# Redesigning a minibinder against a bacterial Peptidase M15A C-terminal domain-containing protein

Target sequence: MLQVKIENFSKTEIACKCCGKINVSDKGLICLQAFRYYLNNKFKKNIRLNIESACRCIKHNKEEGGEKLSRHECETKKSDAFDLTSSDIDYRTIYQEAVACKLFSTVIRYDKKHFVHVDTRPRGNYGIEAWGWNK

Starting binder, the first template: NKAKLLFLAIKFVIMDFFESGGGPKELMKALNVFMSVLRGMKLSPETKKKFENMLNEMKELVKSSDDPEELKKRFERMFKEREQ

Computed backbone of the complex, before any changes:
């Protein structure tokens, strides 16, 4: 259940596509909304973000090839992961800005599927982990 | 409310850096990003000024202390006082 009102993102976008379960981190959602505001300032216009995937129940996570400890998995813990695209900016730009804005602790660029994964997992000694993935 | 959202985003990220052992350089970078986030929001000029003042106070705290544990406690007190 969301504790803070979040604009621009619907329950349908956040819910597991298999079963409709919503069990999402407030921290994750708040940081994602802050990312929208950061992008709006950076590009001086409203930048739309699409959530391609957020919550995944255990079954759906397995079907998507997700690891057991995936930050998308929402049945045993709150999900804080979002797979992002945009109608307004390229996925590589999403990656660059998600790394630069320091709001997320993990940022992964998917170069075949053309989306960016972000999450807020506990930070390591370097503050952010970021890489490209040929998937 | 947008103001509460921004306040919580600042709190989460700043405290996260303290818990990860992040130094004053990383804290300063995060504070500068939050100034950018603030500028991308549609908030009243009065509310924007309040957040600008808060972020500038945080920057001065980071510059003025060389004790990470004391700095963390000062940030915790600042967040508590403003949550009412």
């Amino acid at each position: 259940m969301l504790q803070v009102k979040i604009e621009n993102f619907s329950k349908t976008e956040i819910a597991c596509k298999c079963c409709g379960k919503i069990n999402v981190s407030d921290k994750g959602l708040i940081c994602l909304q802050a990312f929208r505001y950061y992008l709006n300032n950076k590009f001086k216009k409203n930048i739309r973000l699409n959530i391609e995937s957020a919550c995944r129940c255990i079954k759906h996570n397995k079907e998507e090839g997700g690891e057991k400890l995936s930050r998308h998995e929402c049945e045993t813990k709150k999900s804080d992961a979002f797979d992002l695209t945009s109608s307004d900016i390229d996925y590589r730009t999403i990656y660059q800005e998600a790394v630069a804005c320091k709001l997320f602790s993990t940022v992964i660029r998917y170069d075949k599927k053309h989306f960016v994964h972000v999450d807020t997992r506990p930070r390591g000694n370097y503050g952010i982990e970021a890489w490209g993935w040929n998937k | 409310n947008k103001a509460k959202l921004l306040f919580l985003a600042i709190k989460f990220v700043i405290m996260d850096f303290f818990e990860s052992g992040g130094g004053p350089k990383e804290l300063m970078k995060a504070l500068n990003v939050f100034m950018s986030v603030l500028r991308g929001m549609k908030l009243s000029p009065e509310t924007k000024k309040k957040f600008e003042n808060m972020l500038n106070e945080m920057k001065e705290l980071v510059k003025s202390s060389d004790d990470p544990e004391e700095l963390k406690k000062r940030f915790e007190r600042m967040f508590k006082e403003r949550e009412q």

All structures and binding outcomes described here come from computational prediction, not measurement.

## F12Y/V33Y/R39Y

In the binder's first helix, F12 lies against target K27 and I30. In the second, V33 rests on target C101 and R39 grazes target N41. This candidate is predicted to be strongly deleterious. It has no reliable pose to interpret, though tyrosine may be too large for position 33.

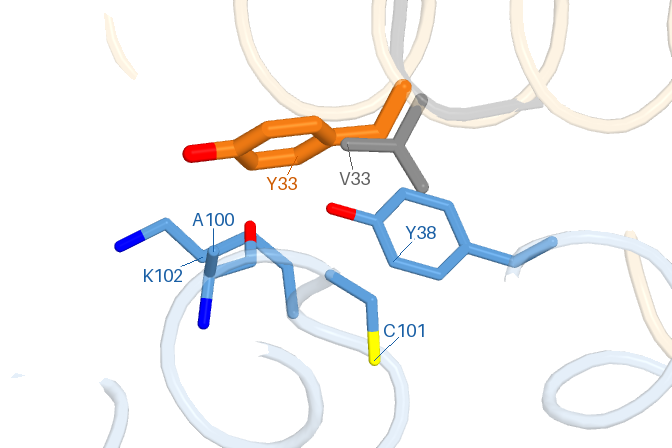
V33Y overlaid on the template's pose near target Y38, C101 and K102, with old side chains gray, new ones orange and target residues blue. Dashes in these pictures mark polar contacts in a single prediction; the description keeps to bonds found in a majority of the models.

## F17M/V33L

Binder F17 leans on target R123, and V33 on target C101. The candidate is a much poorer predicted binder. Again no dependable pose emerges. Both failures enlarge residue 33, hinting at limited room, although losing the F17 ring could also matter.

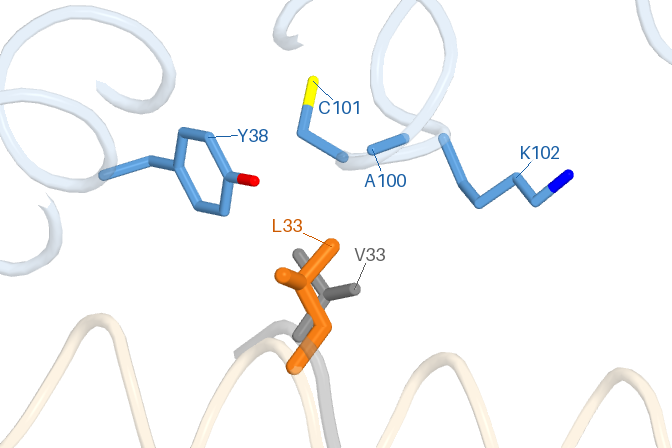
V33L beside target Y38, A100, C101 and K102.

## A9V/S20A

Binder A9, in the first helix, brushes target I30 and A34, while loop residue S20 touches target R123. The pair underperforms in silico. A20 keeps its contact and V9 presses on both neighbors, but binder L8 and F34 lose target I30 and L103, respectively. Valine may wedge the surfaces apart.

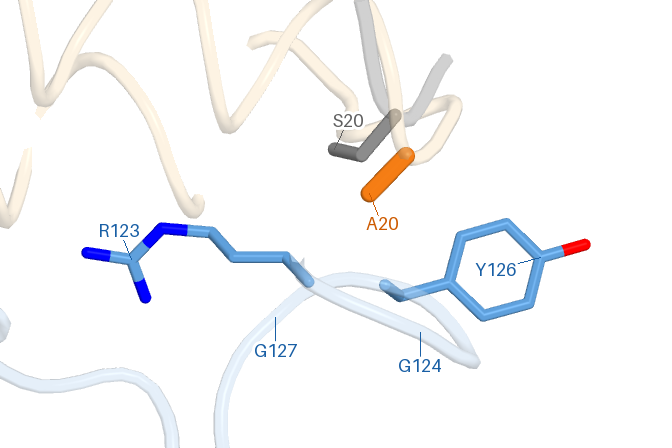
S20A near target R123, G124 and Y126.

## L5F/S20A/V33T

Binder L5 lies across target V4, I30, Q33 and Y37, with S20 on target R123 and V33 on target C101. This combination is predicted to be strongly beneficial and becomes the template.

F5 trades target V4 for I6 and A34, while A20 only skims the target loop. T33 nestles among target Y38, C101 and L103 and hydrogen-bonds to the C101 backbone. A broader hydrophobic face at 5 and a valine-sized hydrogen-bond donor at 33 are both plausible contributors.

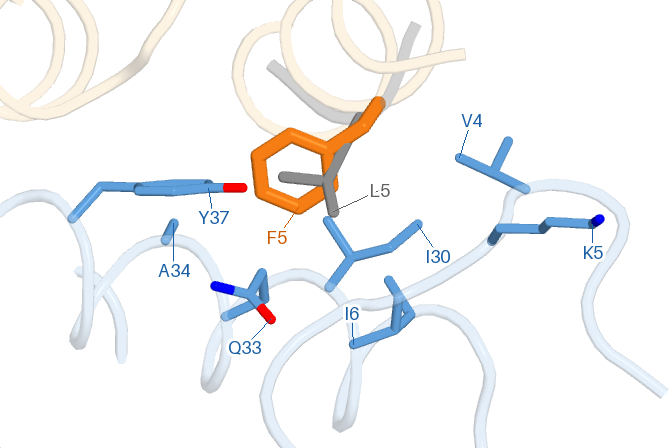
L5F among target V4, I6, I30, Q33, A34 and Y37.

## A9L/G22V/M41Y

Binder A9 just reaches target I30. In the binder's loops, G22 grazes target Y126 and M41 sits on target Y37. The replacements are predicted to be harmful. V22 remains peripheral and Y41 keeps its partner, while L9 pushes against target I30, C31, A34 and L103. The pose shifts and binder F5 loses target I6 and I30, again suggesting crowding at 9.

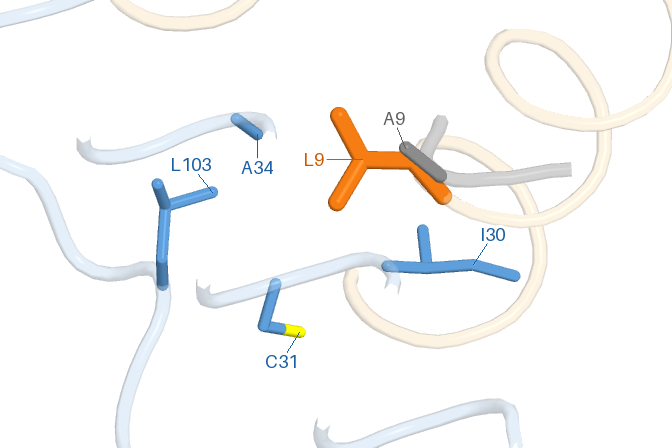
A9L against target I30, C31, A34 and L103.

## F12Y/G40A

Binder F12 covers target K27 and I30, and G40, late in the second helix, scarcely meets target Y37 and N41. The candidate outperforms in silico and is the new template. Y12 keeps both contacts, so it probably did not cause the first candidate's failure. A40 now fits against target Y37 and N41, and its methyl may both fill a gap and steady the helix.

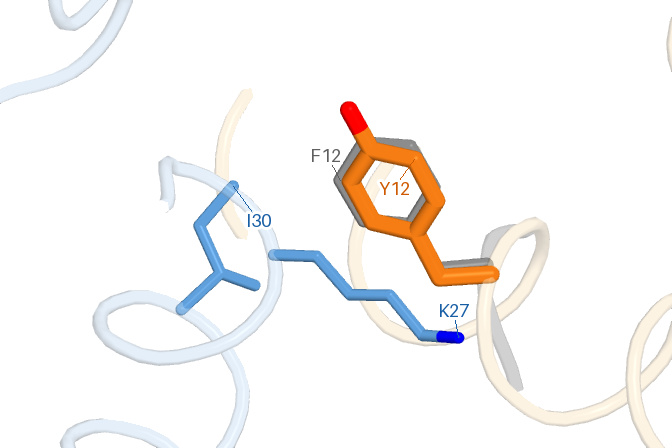
F12Y beside target K27 and I30.

## N1V/L8A/A20L

Binder N1 brushes target V4 and K5, L8 rests on target I30, and A20 now lies against target R123. The set is predicted to be very harmful. V1 makes no lasting contact, A8 hardly reaches target I30, and L20 stays on target R123. Lost hydrophobic cover at 8 or added bulk at 20 could be responsible.

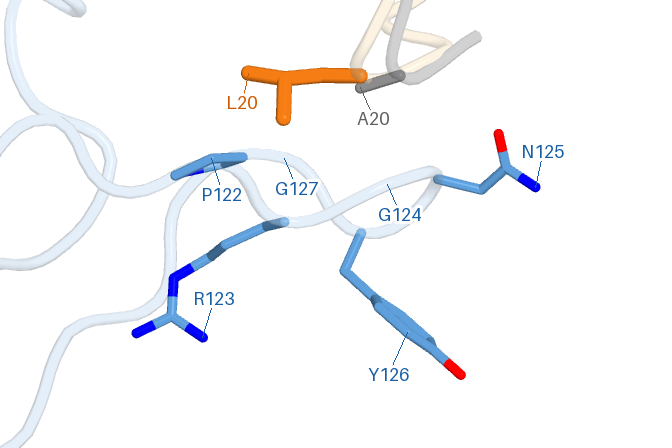
A20L beside the target stretch from P122 to G127.

## D16Q/R39S

Binder D16, in the first helix, forms a salt bridge with target K27 and touches R123, while R39 grazes target N41. This candidate underperforms badly in silico. S39 stays marginal. Q16 hydrogen-bonds to target K27, but binder F17 loses target R123. A neutral amide is probably a weak substitute for a carboxylate between these basic residues.

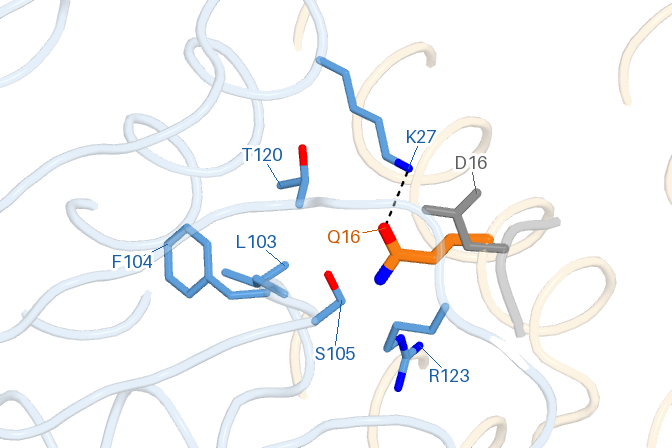
D16Q near target K27, S105 and R123.

## F17Y/A20L

Binder F17 contacts target K102 and R123, and A20 shares that arginine. The result is a far poorer predicted binder. Y17 hydrogen-bonds to the target K102 backbone but leaves R123, which L20 still touches. Binder V13 also loses target L103. The larger side chains may prevent close seating.

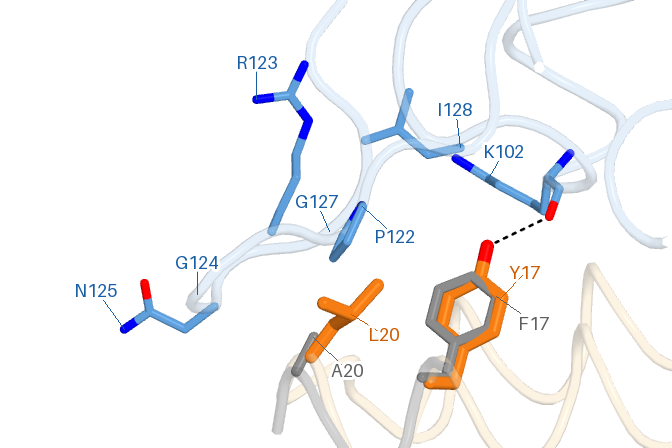
F17Y and A20L near target K102, R123 and G127.

## K2P/R39I

Binder K2 lightly touches target E7 and Y37, as R39 does target N41. The pair is predicted to be neutral, and the template stays. P2 has no steady partner, while I39 settles on target N41. Both positions seem peripheral, unless their effects cancel.

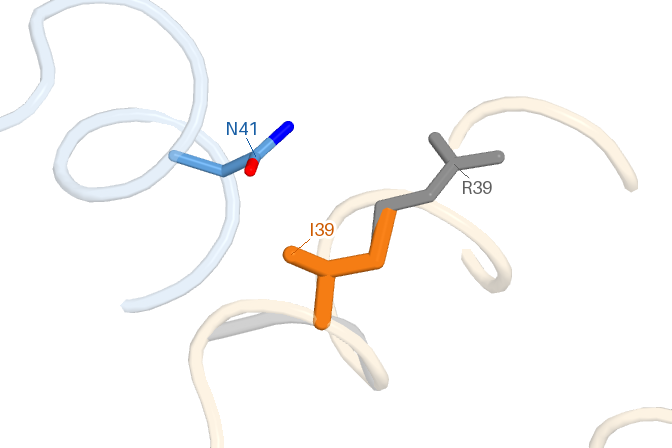
R39I beside target N41.

## Y12E/A40S

Binder Y12 spans target K27 and I30, and A40 sits against target Y37 and N41. These replacements are predicted to be severely deleterious. S40 retains its contacts and adds a hydrogen bond to the target Y37 backbone. E12 loses target I30 and only grazes K27. The missing ring is the likelier cause, and a nearby opposite charge does not appear to compensate.

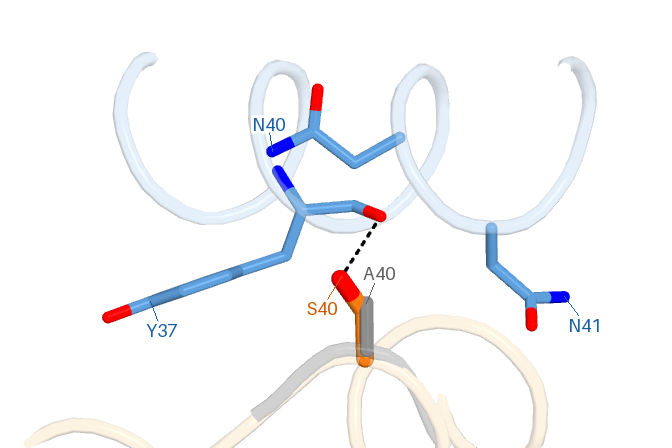
A40S near target Y37, N40 and N41.

## D16Y/R39V

Binder D16 pairs with target K27 and touches R123, while R39 skims target N41. The candidate is a poorer predicted binder. V39 meets target N41, and Y16 turns to target S105 and hydrogen-bonds to the G127 backbone. The salt bridge disappears, and binder F17 and A20 lose target R123, again pointing to the value of aspartate.

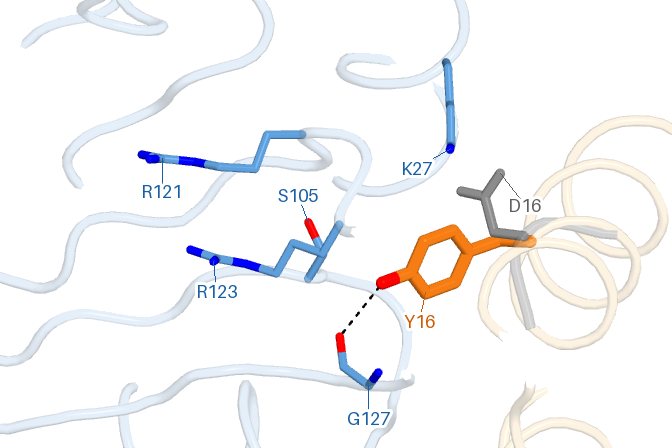
D16Y among target K27, S105, R123 and G127.

## N1A/F5K/F17V

Binder N1 grazes the target's N-terminal segment, F5 covers target V4, I30, Q33, A34 and Y37, and F17 meets target K102 and R123. The trio heavily underperforms in silico. Neither A1 nor V17 holds a contact. Binder K5 hydrogen-bonds to the backbone of target K5 but gives up target Q33, A34 and Y37. Losing either ring's packing could explain the decline.

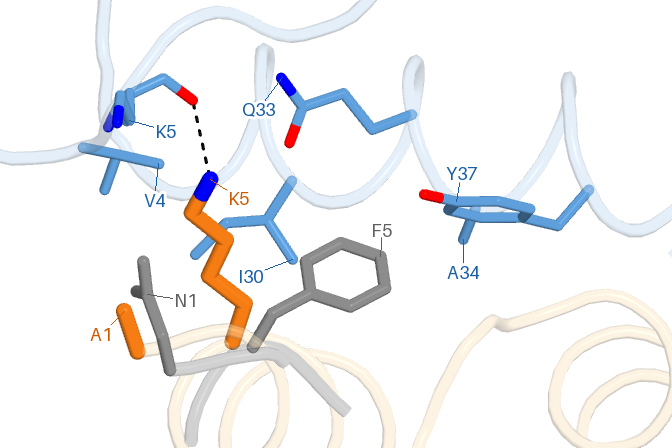
N1A and F5K near target V4, K5, I30 and Y37.

## K2L/S36V

Binder K2 brushes target E7 and Y37, and S36, in the second helix, rests on target N41. The predicted effect is very harmful. L2 remains marginal, while V36 touches target Y38 as well as N41. The contacts offer no clear explanation, though a beta-branched residue may fit poorly here.

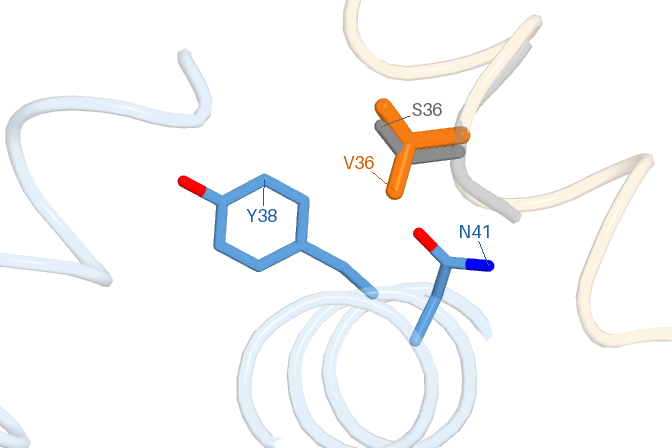
S36V beside target Y38 and N41.

## K4R/F34Q

Binder K4, in the first helix, lies on target V4, and F34, in the second, on target L103. The pair is predicted to be deleterious. R4 has no stable contact and Q34 hardly reaches target L103. A polar amide is probably a poor partner for that leucine.

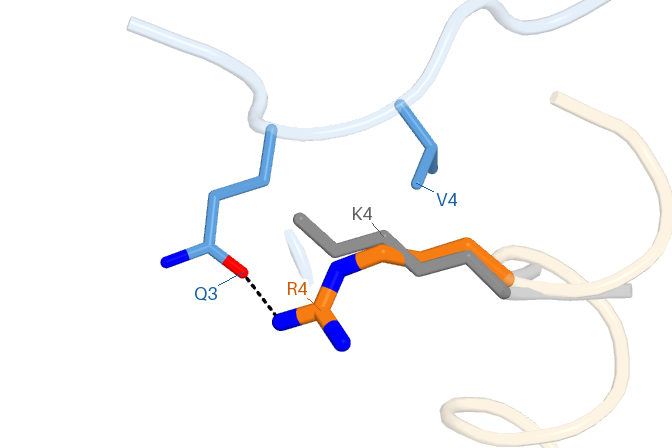
K4R near target Q3 and V4.

## F17Y/S36T

Binder F17 touches target K102 and R123, and S36 touches target N41. This candidate is a much poorer predicted binder. Y17 keeps both partners and hydrogen-bonds to the target K102 backbone, while T36 adds target Y38. These gains do not explain the outcome, but tyrosine at 17 and beta-branching at 36 each recur in losing candidates.

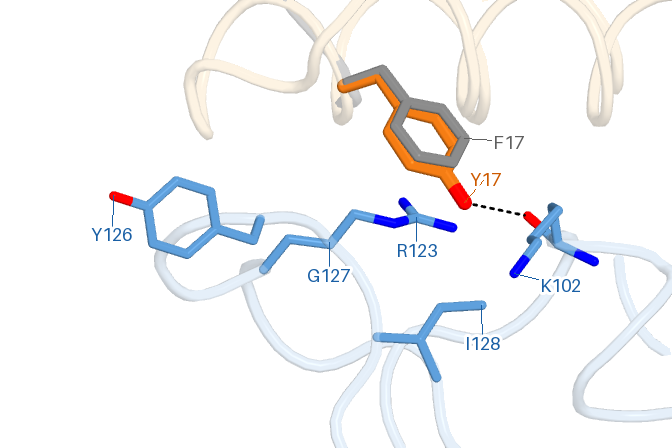
F17Y near target K102, R123 and G127.

## A20G/S36A

Binder A20 lies against target R123, and S36 against target N41. The replacements are predicted to be helpful and enter the template. A36 keeps its contact. G20 only skims the target, but neighboring binder G21 gains a backbone-to-backbone hydrogen bond with target G124. Glycine may let the loops align, while alanine suits a helix, and either could contribute.

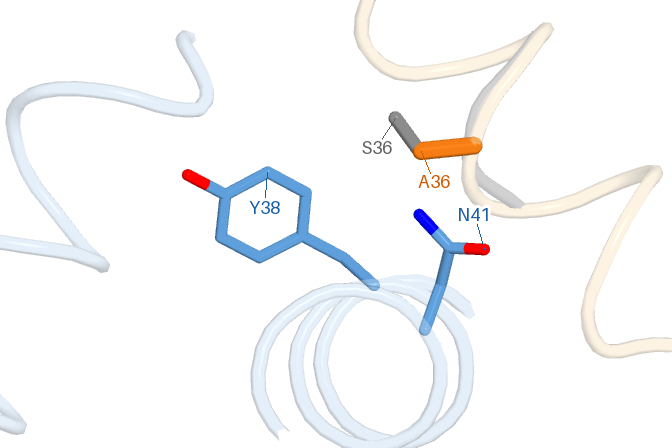
S36A beside target Y38 and N41.

## F5V/K29A

Binder F5 covers target I30, Q33, A34 and Y37, while K29, in the second helix, touches target K102 despite their like charges. The candidate underperforms in silico. V5 retains only target I30. A29 still touches target K102, but binder E26 loses its salt bridge to that lysine. These losses probably outweigh any relief from repulsion.

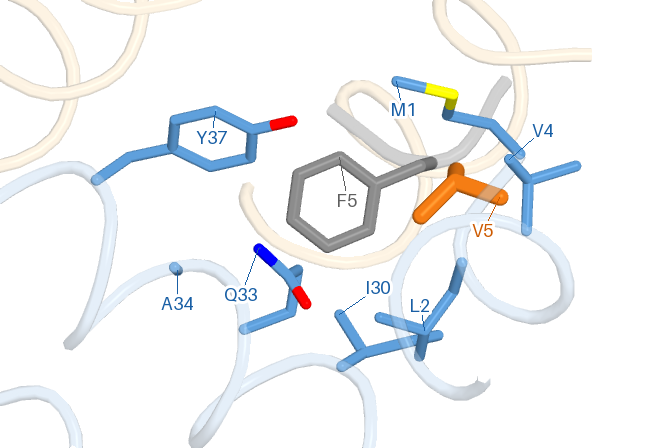
F5V near target I30, Q33, A34 and Y37.

## What the target asks of a binder

The best design carries L5F/F12Y/S20G/V33T/S36A/G40A and is a far better predicted binder than the start, with a confidently modelled interface.

Final sequence: NKAKFLFLAIKYVIMDFFEGGGGPKELMKALNTFMAVLRAMKLSPETKKKFENMLNEMKELVKSSDDPEELKKRFERMFKEREQ

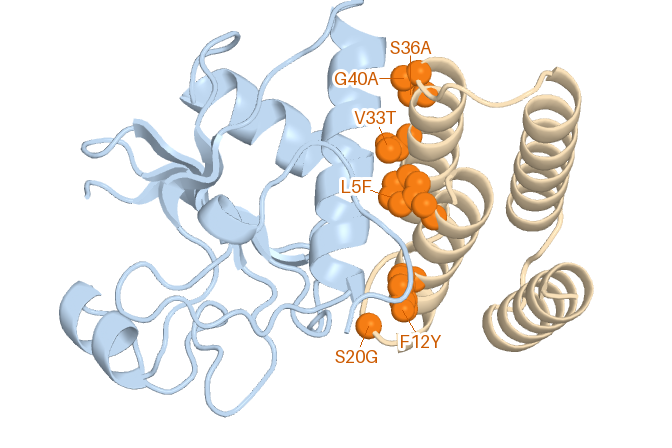
The final complex, with the target pale blue, the binder pale orange and side chains that differ from the start as orange spheres.

Because replacements came in groups, preferences at single positions are inferences. The predictions favor hydrophobic cover of the target surface around I30, A34 and Y37, supplied by aromatic rings at binder 5 and 12 along with L8 and V37. Binder V13 and F34 cover target L103, and phenylalanine at 17 suits target R123.

The favored polar contacts are binder D16 with target K27, binder E26 with target K102, binder T33 with the target C101 backbone, and the backbone link from binder G21 to target G124. Close approaches favor small binder residues: alanine at 9, 36 and 40, and glycine at 20. Positions 2 and 39 appear more permissive.

The predictions argue against bulk at 9, 20 and 33, beta-branching at 36, removing the charge at 16, replacing F17, and losing the rings at 5, 12 or 34. A new hydrogen bond seldom appears to repay lost packing or a broken salt bridge.